# A strand, a helix and two phenylalanines: designing a binder for a tail fiber assembly protein

The target was a tail fiber assembly protein from the Rhizobium/Agrobacterium group, possibly just one domain of it. Against it we set a minibinder of 79 residues and altered it round by round, always starting from the best design so far, which I'll call the baseline. Every structure and every binding effect I describe is a plausible prediction, not a laboratory measurement.

Target sequence: MKSALVKNGAIDTISFEPQKKPWIDVADDVFAGFVKDGTGWKAPPSEPVAVDDYQHAIQRLVDEKASARRYNSGDALASYVASTVPAWKAEAEAFVAWRDAVWQYAYAELAKVQAEARDQPSIADFLLELPEIVWPNS

Starting binder sequence: GKKWRKFRVLVEDDDGRVQSFIVVILKDGQPLIKKSPNRSRPYDEDFEDEDDSPEMRRLMKKVHRFMEEYRRFLRRRRR

Structure prediction before any mutation:
């Protein structure tokens, strides 16, 4: 049980301690920002997902793939395309090709959403659409 | 001390979206949680307190529990 201060039909402030009027008791699954919904509370409408949110999520995925191969970042891995160590060069070339395919796909799909040729996906669903990297055998 | 403090807490969901909250510390050390509408500016925070007292550590446990519960809510909501 939590205490809430309500303003303009929304949960303005949450306290974990009992409070006096005008605070009210709310269930543990009620969070700040929730709006009144009949006798209860619901999450507010989600803010629109911006192009920057997709770009950030894609960049995280790209860097995570490089980190999974023990490189410091995607940029660090990409720098090895000129490496004199064949295994590093091969991984860097596969990574760069994959990274290019990911961004080419992302921009093509953005264009479709802007043209109303497809519905805007969630970020999670969109990440699942991205091509998978295939690492060289080393 | 005698003055209350304010800092921003960010909770990242599985989509990479950031939800922003403001934690207000009352004079008695109790935290209050408010929703911040500033989702597009995750770094505009007055942040990090150097007070390492037992009271501050207990406070931060409550804040971390809130963050975990909200993250669980976001996951459940998407399923």
């Amino acid at each position: 049980m939590k205490s809430a201060l309500v303003k303009n039909g929304a949960i303005d402030t949450i306290s974990f301690e009992p409070q006096k009027k005008p605070w009210i008791d709310v269930a543990d699954d009620v969070f700040a920002g929730f709006v009144k919904d009949g006798t209860g509370w619901k999450a507010p409408p989600s803010e629109p997902v911006a192009v920057d949110d997709y770009q950030h999520a894609i960049q995280r995925l790209v860097d995570e793939k490089a980190s999974a191969r023990r490189y410091n970042s995607g940029d660090a891995l990409a720098s090895y395309v000129a490496s004199t160590v064949p295994a590093w060069k091969a991984e860097a070339e596969a990574f760069v090709a994959w990274r290019d395919a990911v961004w080419q796909y992302a921009y093509a799909e953005l264009a479709k959403v802007q043209a109303e040729a497809r519905d805007q996906p969630s970020i999670a669903d969109f990440l699942l659409e991205l091509p998978e990297i295939v690492w060289p055998n080393s | 001390g005698k003055k209350w403090r304010k800092f921003r807490v960010l909770v990242e969901d599985d989509d990479g979206r950031v939800q922003s909250f403001i934690v207000v510390i009352l004079k008695d050390g109790q935290p209050l949680i408010k929703k911040s509408p500033n989702r597009s500016r995750p770094y505009d925070e007055d942040f990090e307190d150097e007070d390492d007292s037992p009271e501050m550590r207990r406070l931060m446990k409550k804040v971390h529990r809130f963050m975990e519960e909200y993250r669980r809510f976001l996951r459940r909501r998407r399923r």

## The site

Let's look at the target first. Its strands offered Asp12, Thr13, Ile14, Ser15, Gly33 and Phe34. Nearby loops supplied Phe16, Glu17, Phe31, Ala32, Glu47 and Val49, and a helix carried Asp52, Asp53, His56 and Arg60. So we had exposed aromatic rings with a good deal of negative charge around them.

The starting binder met this surface with two elements. Its third strand, residues 30 to 35, ran beside the target's Thr13 to Glu17 stretch, with a backbone hydrogen bond from Ile33 to the target's Ile14. Its first helix laid Phe66, Tyr70 and Phe73 over the target's Phe31. Charged pairs framed the contact: binder Glu12 with target Arg60, Lys34 with Asp12, Arg39 with Glu47 and Asp53, and Lys62 with Glu17.

## Histidine in place of Arg77

We began near the end of the binder's helix. The predicted effect of histidine in place of Arg77 on binding was null, and the baseline stayed as it was. Arg77 had only grazed the target's Ala43, and His77 made no lasting contact at all. With so little there to lose, a neutral result seems reasonable. Elsewhere, binder Asn38 picked up a hydrogen bond to target Glu47.

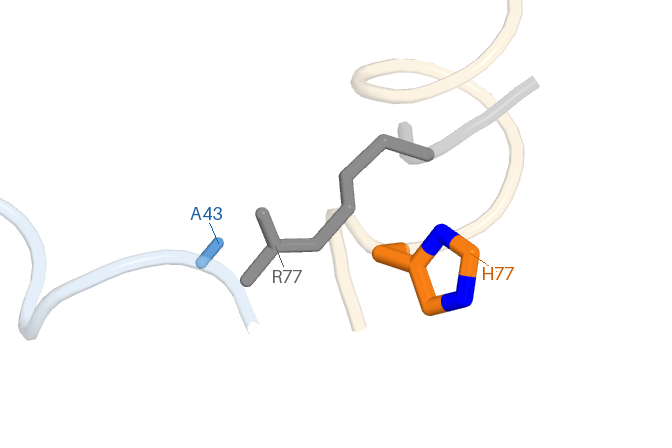
Histidine in place of Arg77, with the old side chain in gray, the new one in orange and the target's Ala43 in blue. The close-ups each come from a single predicted structure, whose polar contacts are dashed; the text goes by what most predictions agree on, which may be fewer bonds.

## Leucine in place of Pro37

Next came a binder loop. The predicted verdict on leucine in place of Pro37 was unchanged binding, so the change was not kept. Neither side chain held a steady contact with the target. The likely reason is simply that this position pointed at nothing the swap could improve or spoil.

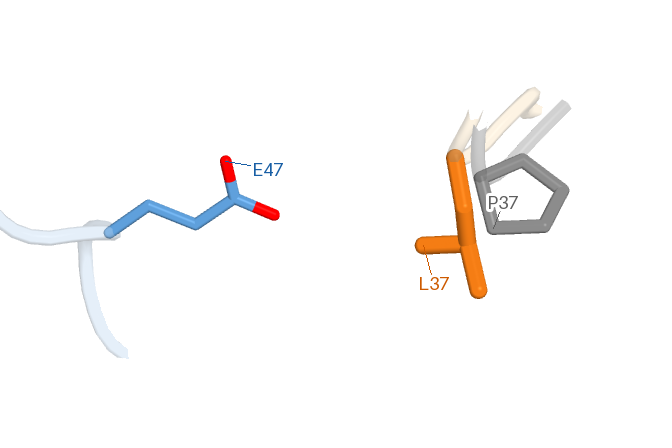
Leucine in place of Pro37, shown with the target's Glu47.

## Glutamine in place of Arg41

A few residues along the same loop, glutamine in place of Arg41 was predicted to render the binder more potent at binding the target. Gln41 was carried forward into a new baseline. Yet neither arginine nor glutamine touched the target. The hydrogen bond from binder Asn38 to target Glu47 appeared here too, but it had also appeared with His77, without any gain. The contacts leave this improvement unexplained.

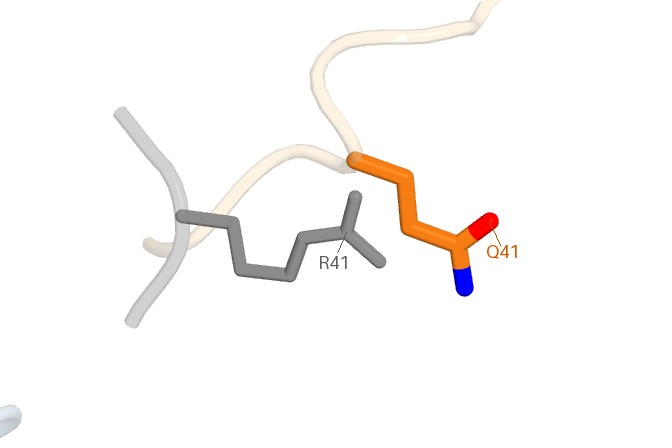
Glutamine in place of Arg41, with the old binder laid onto the new pose and no target residue close enough to be drawn.

## Glutamate in place of Arg17, leucine in place of Lys34, arginine in place of Lys35 and arginine in place of Lys62

This round altered four charged binder residues together. With all four installed, the binder was expected to prove a far inferior one, and the baseline stood. The model could not settle on a trustworthy placement, so there were no new contacts to read.

In the baseline, Arg17 lay against target Val49, Lys34 paired with Asp12, Lys35 rested on Ala32 and Gly33, and Lys62 paired with Glu17. Leucine has no charge to offer Asp12, which may have contributed. The four changes can't be separated.

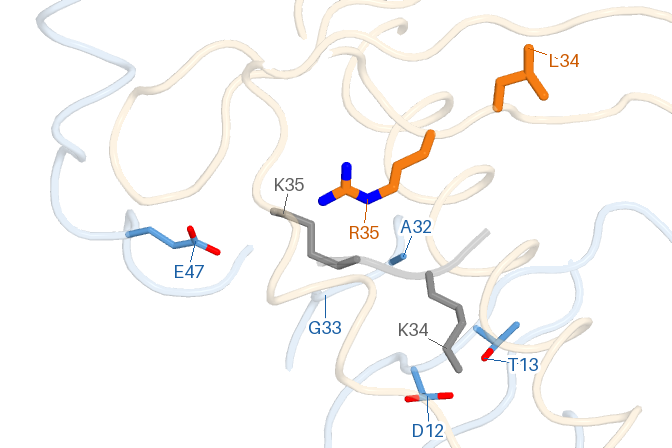
Leucine in place of Lys34 and arginine in place of Lys35, laid onto the earlier design's pose, with the target's Asp12, Thr13, Ala32, Gly33 and Glu47.

## Lysine in place of Asp15, lysine in place of Ile33 and alanine in place of Phe66

It was the variant with these three changes whose binding we assessed next, and that binding was predicted to be far weaker than the baseline's. None was kept, and again no reliable pose emerged.

Asp15 had no steady contact to lose. Ile33, in the middle of the third strand, had packed against target Phe16, while Phe66 on the helix had covered both Phe16 and Phe31. A charged lysine and a small alanine probably made poorer partners for those rings, though the round doesn't say which change did more harm.

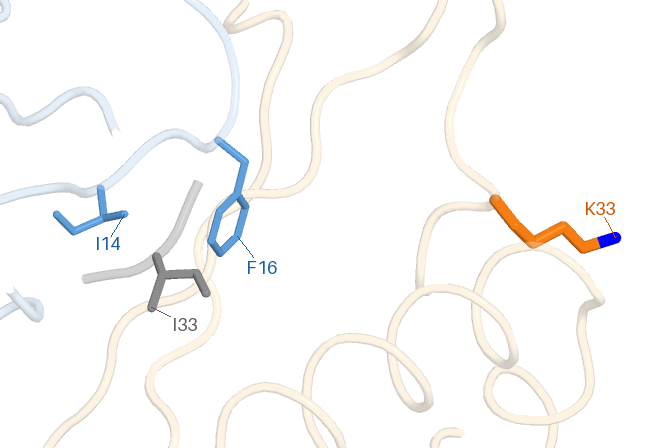
Lysine in place of Ile33, laid onto the earlier design's pose, with the target's Ile14 and Phe16.

## Methionine in place of Leu32, glycine in place of Lys62 and methionine in place of Phe73

The predicted effect of this trio was strongly unfavorable, so the baseline held. Met32 actually reached more of the target than Leu32 had, adding Thr13 and Trp23 to Ser15. Met73 kept Phe31 and Phe34 but let go of Ala43.

The starkest loss was at position 62, where glycine, having no side chain, gave up both the salt bridge to target Glu17 and the packing on Phe16. That is a plausible source of trouble, but not an isolated one.

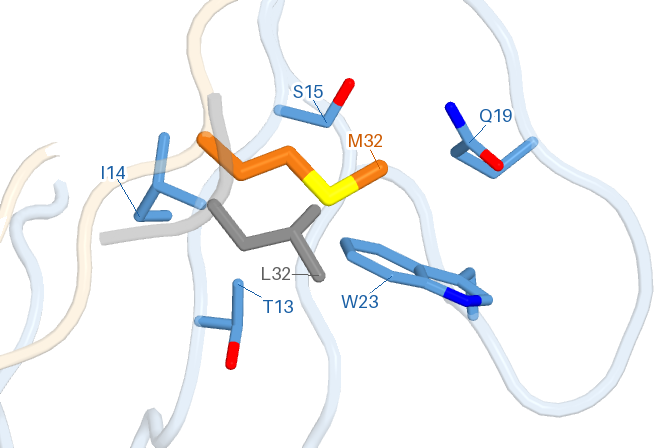
Methionine in place of Leu32, with the target's Thr13, Ile14, Ser15, Gln19 and Trp23.

## Glutamate in place of Asp15, alanine in place of Val18, glutamate in place of Gln30 and leucine in place of Arg77

The predicted verdict on this foursome was greatly reduced binding, and nothing was carried forward. The whole pose shifted. Ala18 gained a backbone hydrogen bond with target Glu47, but Asn38 lost its own bond to that residue, and Leu77 dropped a hydrogen bond that Arg77 had made to the backbone of Pro44. Glu15, like Asp15, touched nothing steadily.

On the third strand, Glu30 still packed on target Glu17, now with two negative charges side by side. That repulsion may have hurt.

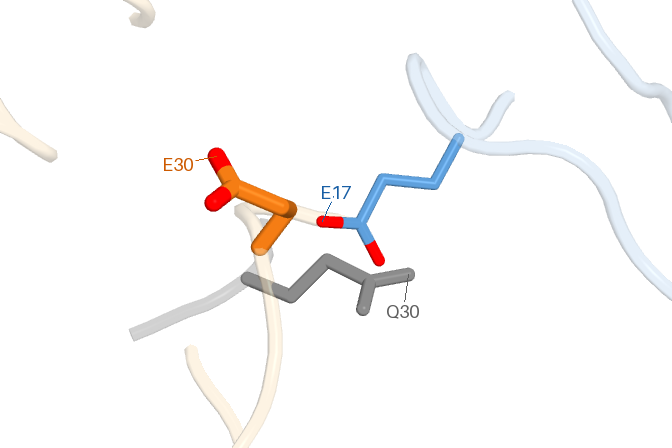
Glutamate in place of Gln30, with the old binder laid onto the new pose and the target's Glu17.

## Asparagine in place of Gln30, isoleucine in place of Pro31, tyrosine in place of Ser40 and tyrosine in place of Phe66

Position 30 came up again, in new company. These four changes together were predicted to render the binder more potent at binding the target, and all four entered the baseline.

Asn30 kept its packing on target Glu17 and added hydrogen bonds to Ser15 and to the backbone of Phe16 and Glu17. Ile31 gained a backbone hydrogen bond with Phe16. Tyr40, replacing a serine that had touched nothing, reached Asp52, Asp53 and His56. Tyr66 stayed on Phe16 and Phe31 while bonding to the backbone of Ala32. Lys34 lost a hydrogen bond to Thr13. The new polar contacts probably helped, but the credit belongs to the set.

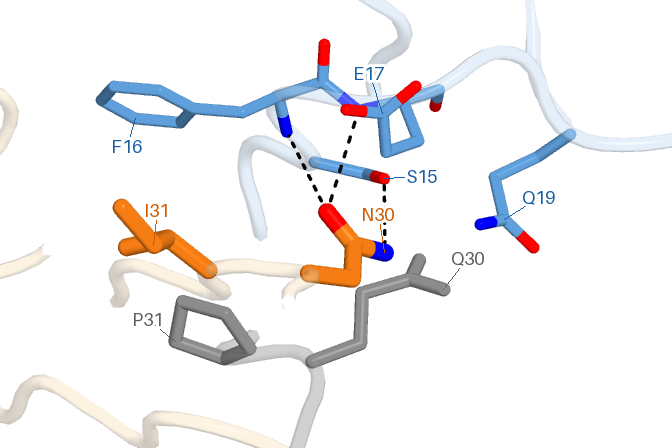
Asparagine in place of Gln30 and isoleucine in place of Pro31, with the target's Ser15, Phe16, Glu17 and Gln19.

## Methionine in place of Glu12, tyrosine in place of Arg17, phenylalanine in place of Tyr40 and asparagine in place of Arg77

With these four installed, the binder was expected to prove an equivalent one, and the baseline was unchanged. Met12 swapped the salt bridge with target Arg60 for packing on Ala124. Tyr17 moved from Val49 and the backbone of Glu47 to Ser46. Phe40, lacking tyrosine's hydroxyl, lost the hydrogen bond to Asp53 but still packed there and on Ala57.

Asn77 made no steady contact, and Tyr66 left Lys2. Why so many losses came out even, the contacts don't show.

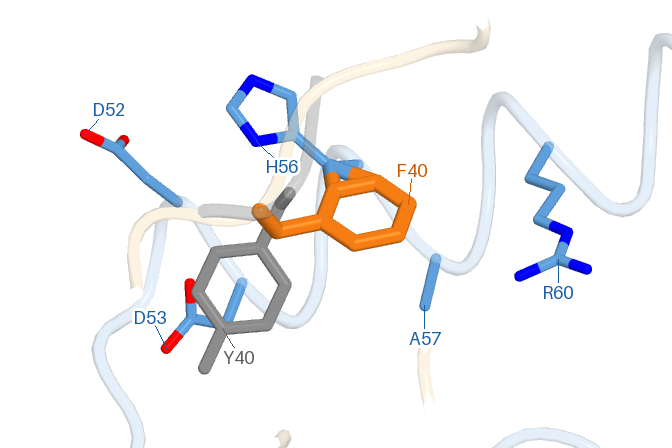
Phenylalanine in place of Tyr40, with the old binder laid onto the new pose and the target's Asp52, Asp53, His56, Ala57 and Arg60.

## Glutamate in place of Leu32

Here was a single change on the third strand. It was the glutamate-for-Leu32 variant whose binding we assessed, and that binding was predicted to be on par with the baseline's, so Leu32 stayed. Both side chains packed on target Thr13 and Ser15. Those are polar neighbors, which may be why a charged residue was tolerated as well as a greasy one.

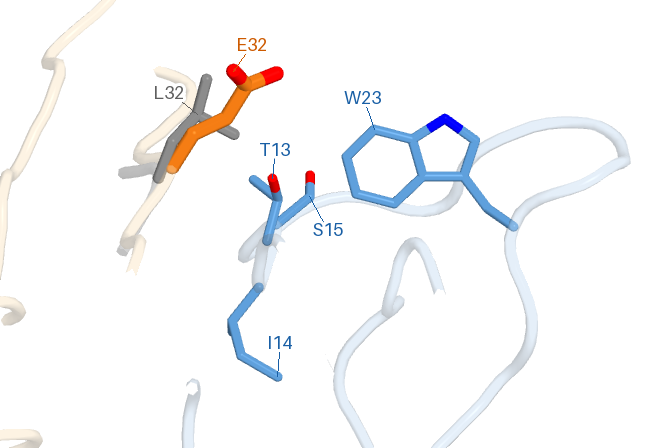
Glutamate in place of Leu32, with the target's Thr13, Ile14, Ser15 and Trp23.

## Aspartate in place of Gln19, valine in place of Ile31 and histidine in place of Leu59

The predicted effect of this trio was null, and the baseline remained. Positions 19 and 59 had no steady target contact before or after. Val31 still packed on target Phe16 but lost the backbone hydrogen bond there.

Asn30 and Asn38 also lost their hydrogen bonds to the Phe16–Glu17 backbone and to Glu47. Against that, Lys62 regained its salt bridge with Glu17, and Tyr66 reached Ile14. These gains and losses may have offset one another.

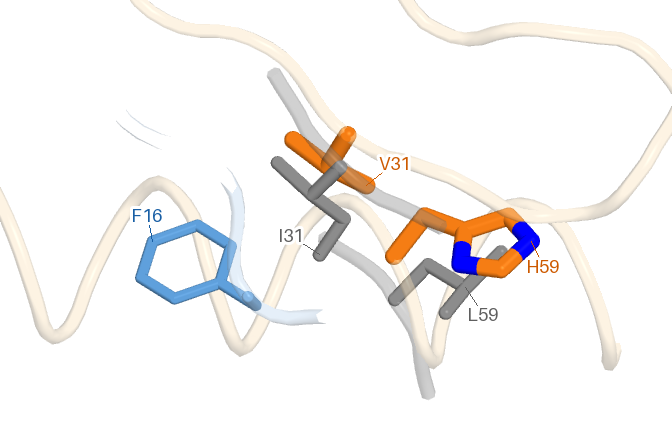
Valine in place of Ile31 and histidine in place of Leu59, with the target's Phe16.

## Alanine in place of Ile31

The same strand position was then tested alone. The predicted verdict on alanine in place of Ile31 was unchanged binding, and isoleucine was retained. Ala31 kept both the packing on target Phe16 and the backbone hydrogen bond to it. Lys62 paired with Glu17, and Val63 came to rest on Phe16. Even a small nonpolar side chain seems to have been enough here.

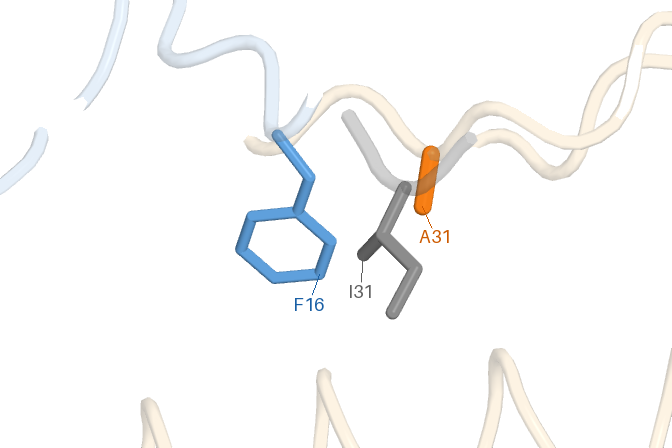
Alanine in place of Ile31, with the target's Phe16.

## Aspartate in place of Asn30, valine in place of Ile31, lysine in place of Pro37 and arginine in place of Lys61

Together these were predicted to render the binder neither more nor less potent at binding the target, so none was adopted. Asp30 bonded to target Ser15 and Gln19 but lost the backbone of Phe16 and Glu17. Val31 again packed on Phe16 without the backbone bond.

Lys37 just brushed Glu47, and Arg61 touched nothing. Lys62 regained its salt bridge with Glu17, while Asn38 lost Glu47 and Tyr66 lost Lys2. Here too, the exchange of contacts may have balanced out.

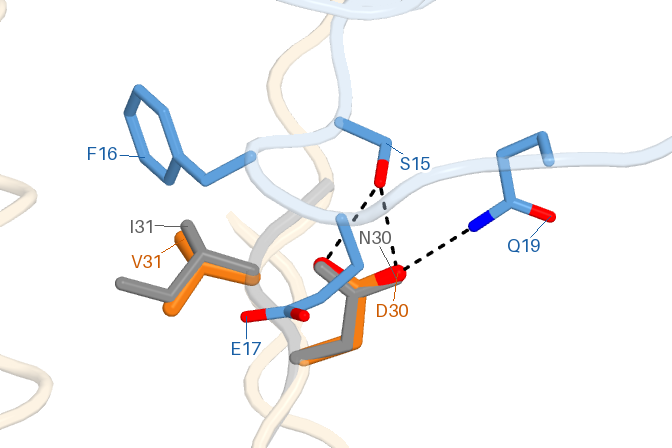
Aspartate in place of Asn30 and valine in place of Ile31, with the target's Ser15, Phe16, Glu17 and Gln19.

## Arginine in place of Lys34, proline in place of Lys35, proline in place of Glu69 and methionine in place of Tyr70

With this set installed, the binder was expected to prove an inferior one, and the baseline stood. Arg34 kept its positive charge and its packing on target Thr13, yet lost Asp12. Pro35 still lay on Ala32 and Gly33, and both Pro69 and Met70 on Phe31.

The damage showed next door: Asn30 lost its bonds to the backbone of Phe16 and Glu17, and Ile31 its backbone bond. New packing of Arg17 on Asp53 and Val18 on His56 didn't make up for it. Methionine, not being aromatic, may also have suited Phe31 less well than tyrosine.

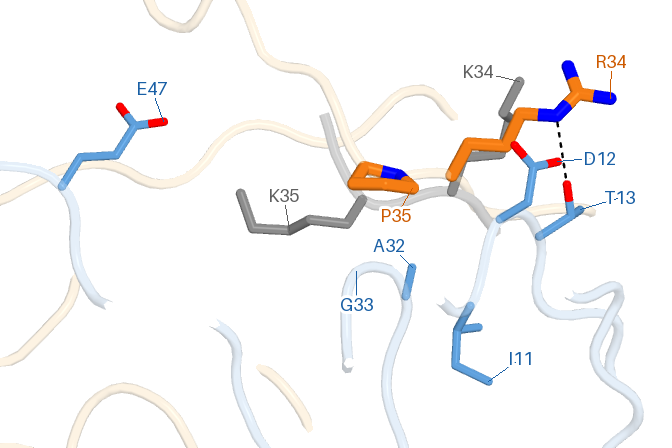
Proline in place of Lys35 and arginine in place of Lys34, with the target's Ile11, Asp12, Thr13, Ala32, Gly33 and Glu47.

## Aspartate in place of Glu69

It was the aspartate-for-Glu69 variant whose binding came next, predicted to be on par with the baseline's. Glu69 was kept. Both residues rested on target Phe31, and since they share a charge and differ little in size, an even result makes sense.

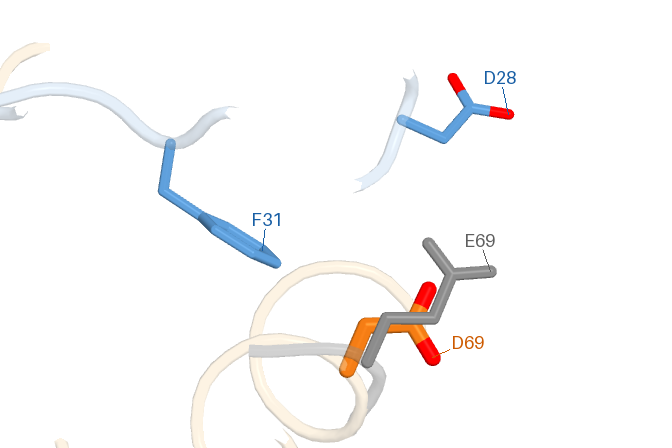
Aspartate in place of Glu69, with the target's Asp28 and Phe31.

## Alanine in place of Arg5, glutamate in place of Asp14 and threonine in place of Val24

The predicted effect of these three on binding was favorable, and all three joined the baseline. None of the positions touched the target, before or after. Tyr40 even lost its contacts with Asp52 and Asp53. Nothing at the interface accounts for the gain.

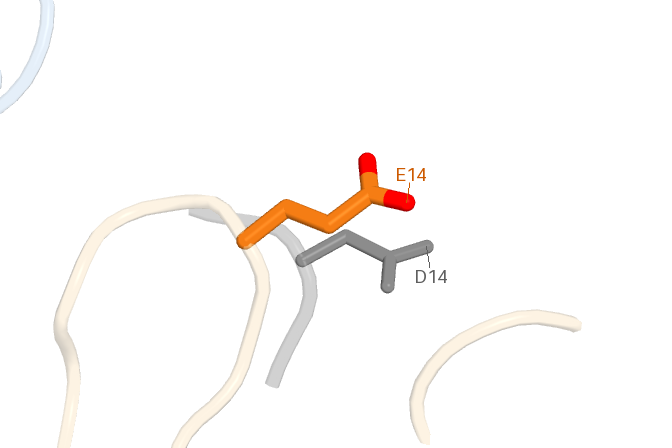
Glutamate in place of Asp14, with no target residue close enough to be drawn.

## Asparagine in place of Glu12, threonine in place of Asn30, glutamate in place of Lys34 and phenylalanine in place of Tyr66

The predicted verdict on this set was reduced binding, and the baseline survived. Asn12 lost the salt bridge with target Arg60. Thr30 merely skimmed Ser15, Glu17 and Gln19, without Asn30's hydrogen bonds. Glu34 left Asp12 for Thr13, and Phe66 kept Phe31 but lost Phe16 and the bond to the backbone of Ala32.

Ile31's backbone bond moved from Phe16 to Glu17, Phe21 left Ala32, and Leu32 left Ser15. Asp15's new packing on Ile123 was small compensation. Losing that many polar contacts at once probably mattered, but no single change can be blamed.

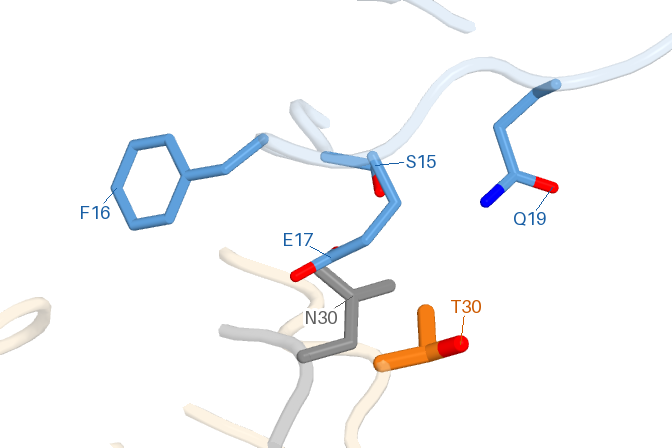
Threonine in place of Asn30, with the target's Ser15, Phe16, Glu17 and Gln19.

## The design we ended with

The overall best was the baseline carrying Gln41, then Asn30, Ile31, Tyr40 and Tyr66, then Ala5, Glu14 and Thr24. Its binding was predicted to be far stronger than that of the starting design.

Final binder sequence: GKKWAKFRVLVEDEDGRVQSFIVTILKDGNILIKKSPNRYQPYDEDFEDEDDSPEMRRLMKKVHRYMEEYRRFLRRRRR

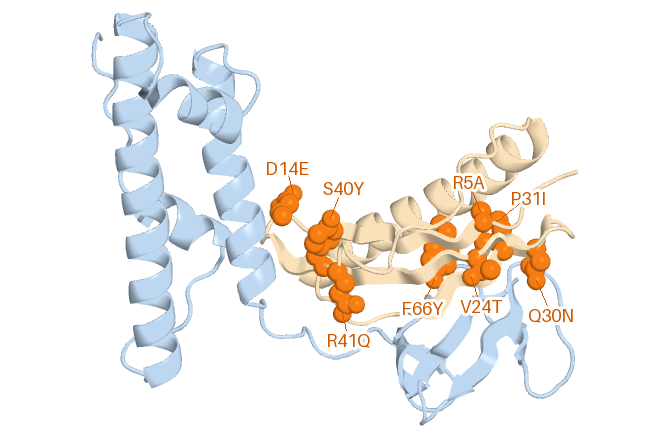
The whole final complex, with the target in pale blue, the binder in pale orange and the side chains that differ from the start as orange spheres.

## What this target wants from a binder

The predictions favor a binder that covers the target's Phe16 and Phe31 and pairs a strand with the Ile14 to Glu17 stretch. On the helix, that means aromatic residues at 66, 70 and 73. Tyrosine at 66 looks best, since it adds a polar bond, though it was only ever tested in company. An acidic residue at 69 is fine, whether glutamate or aspartate.

On the strand, position 30 favors a short polar side chain such as asparagine. Aspartate was tolerated within a neutral set, while glutamate and threonine each appeared in losing ones. Position 31 needs only something nonpolar, even alanine. Position 32 accepts leucine or glutamate, and Ile33 is best left nonpolar.

Lysines at 34, 35 and 62 suit the site, the first and last facing acidic Asp12 and Glu17. Every replacement tried there sat in a losing set, so that advice is cautious. Glu12 pairs well with Arg60, but methionine there came in a neutral set, so the bridge may not be essential.

What to avoid, then, is negative charge beside Glu17 or Asp12, and trading away the residues that cover the two phenylalanines. Finally, don't ignore positions away from the interface. Glutamine at 41 was predicted to help all by itself, without touching the target, and we can't yet say why.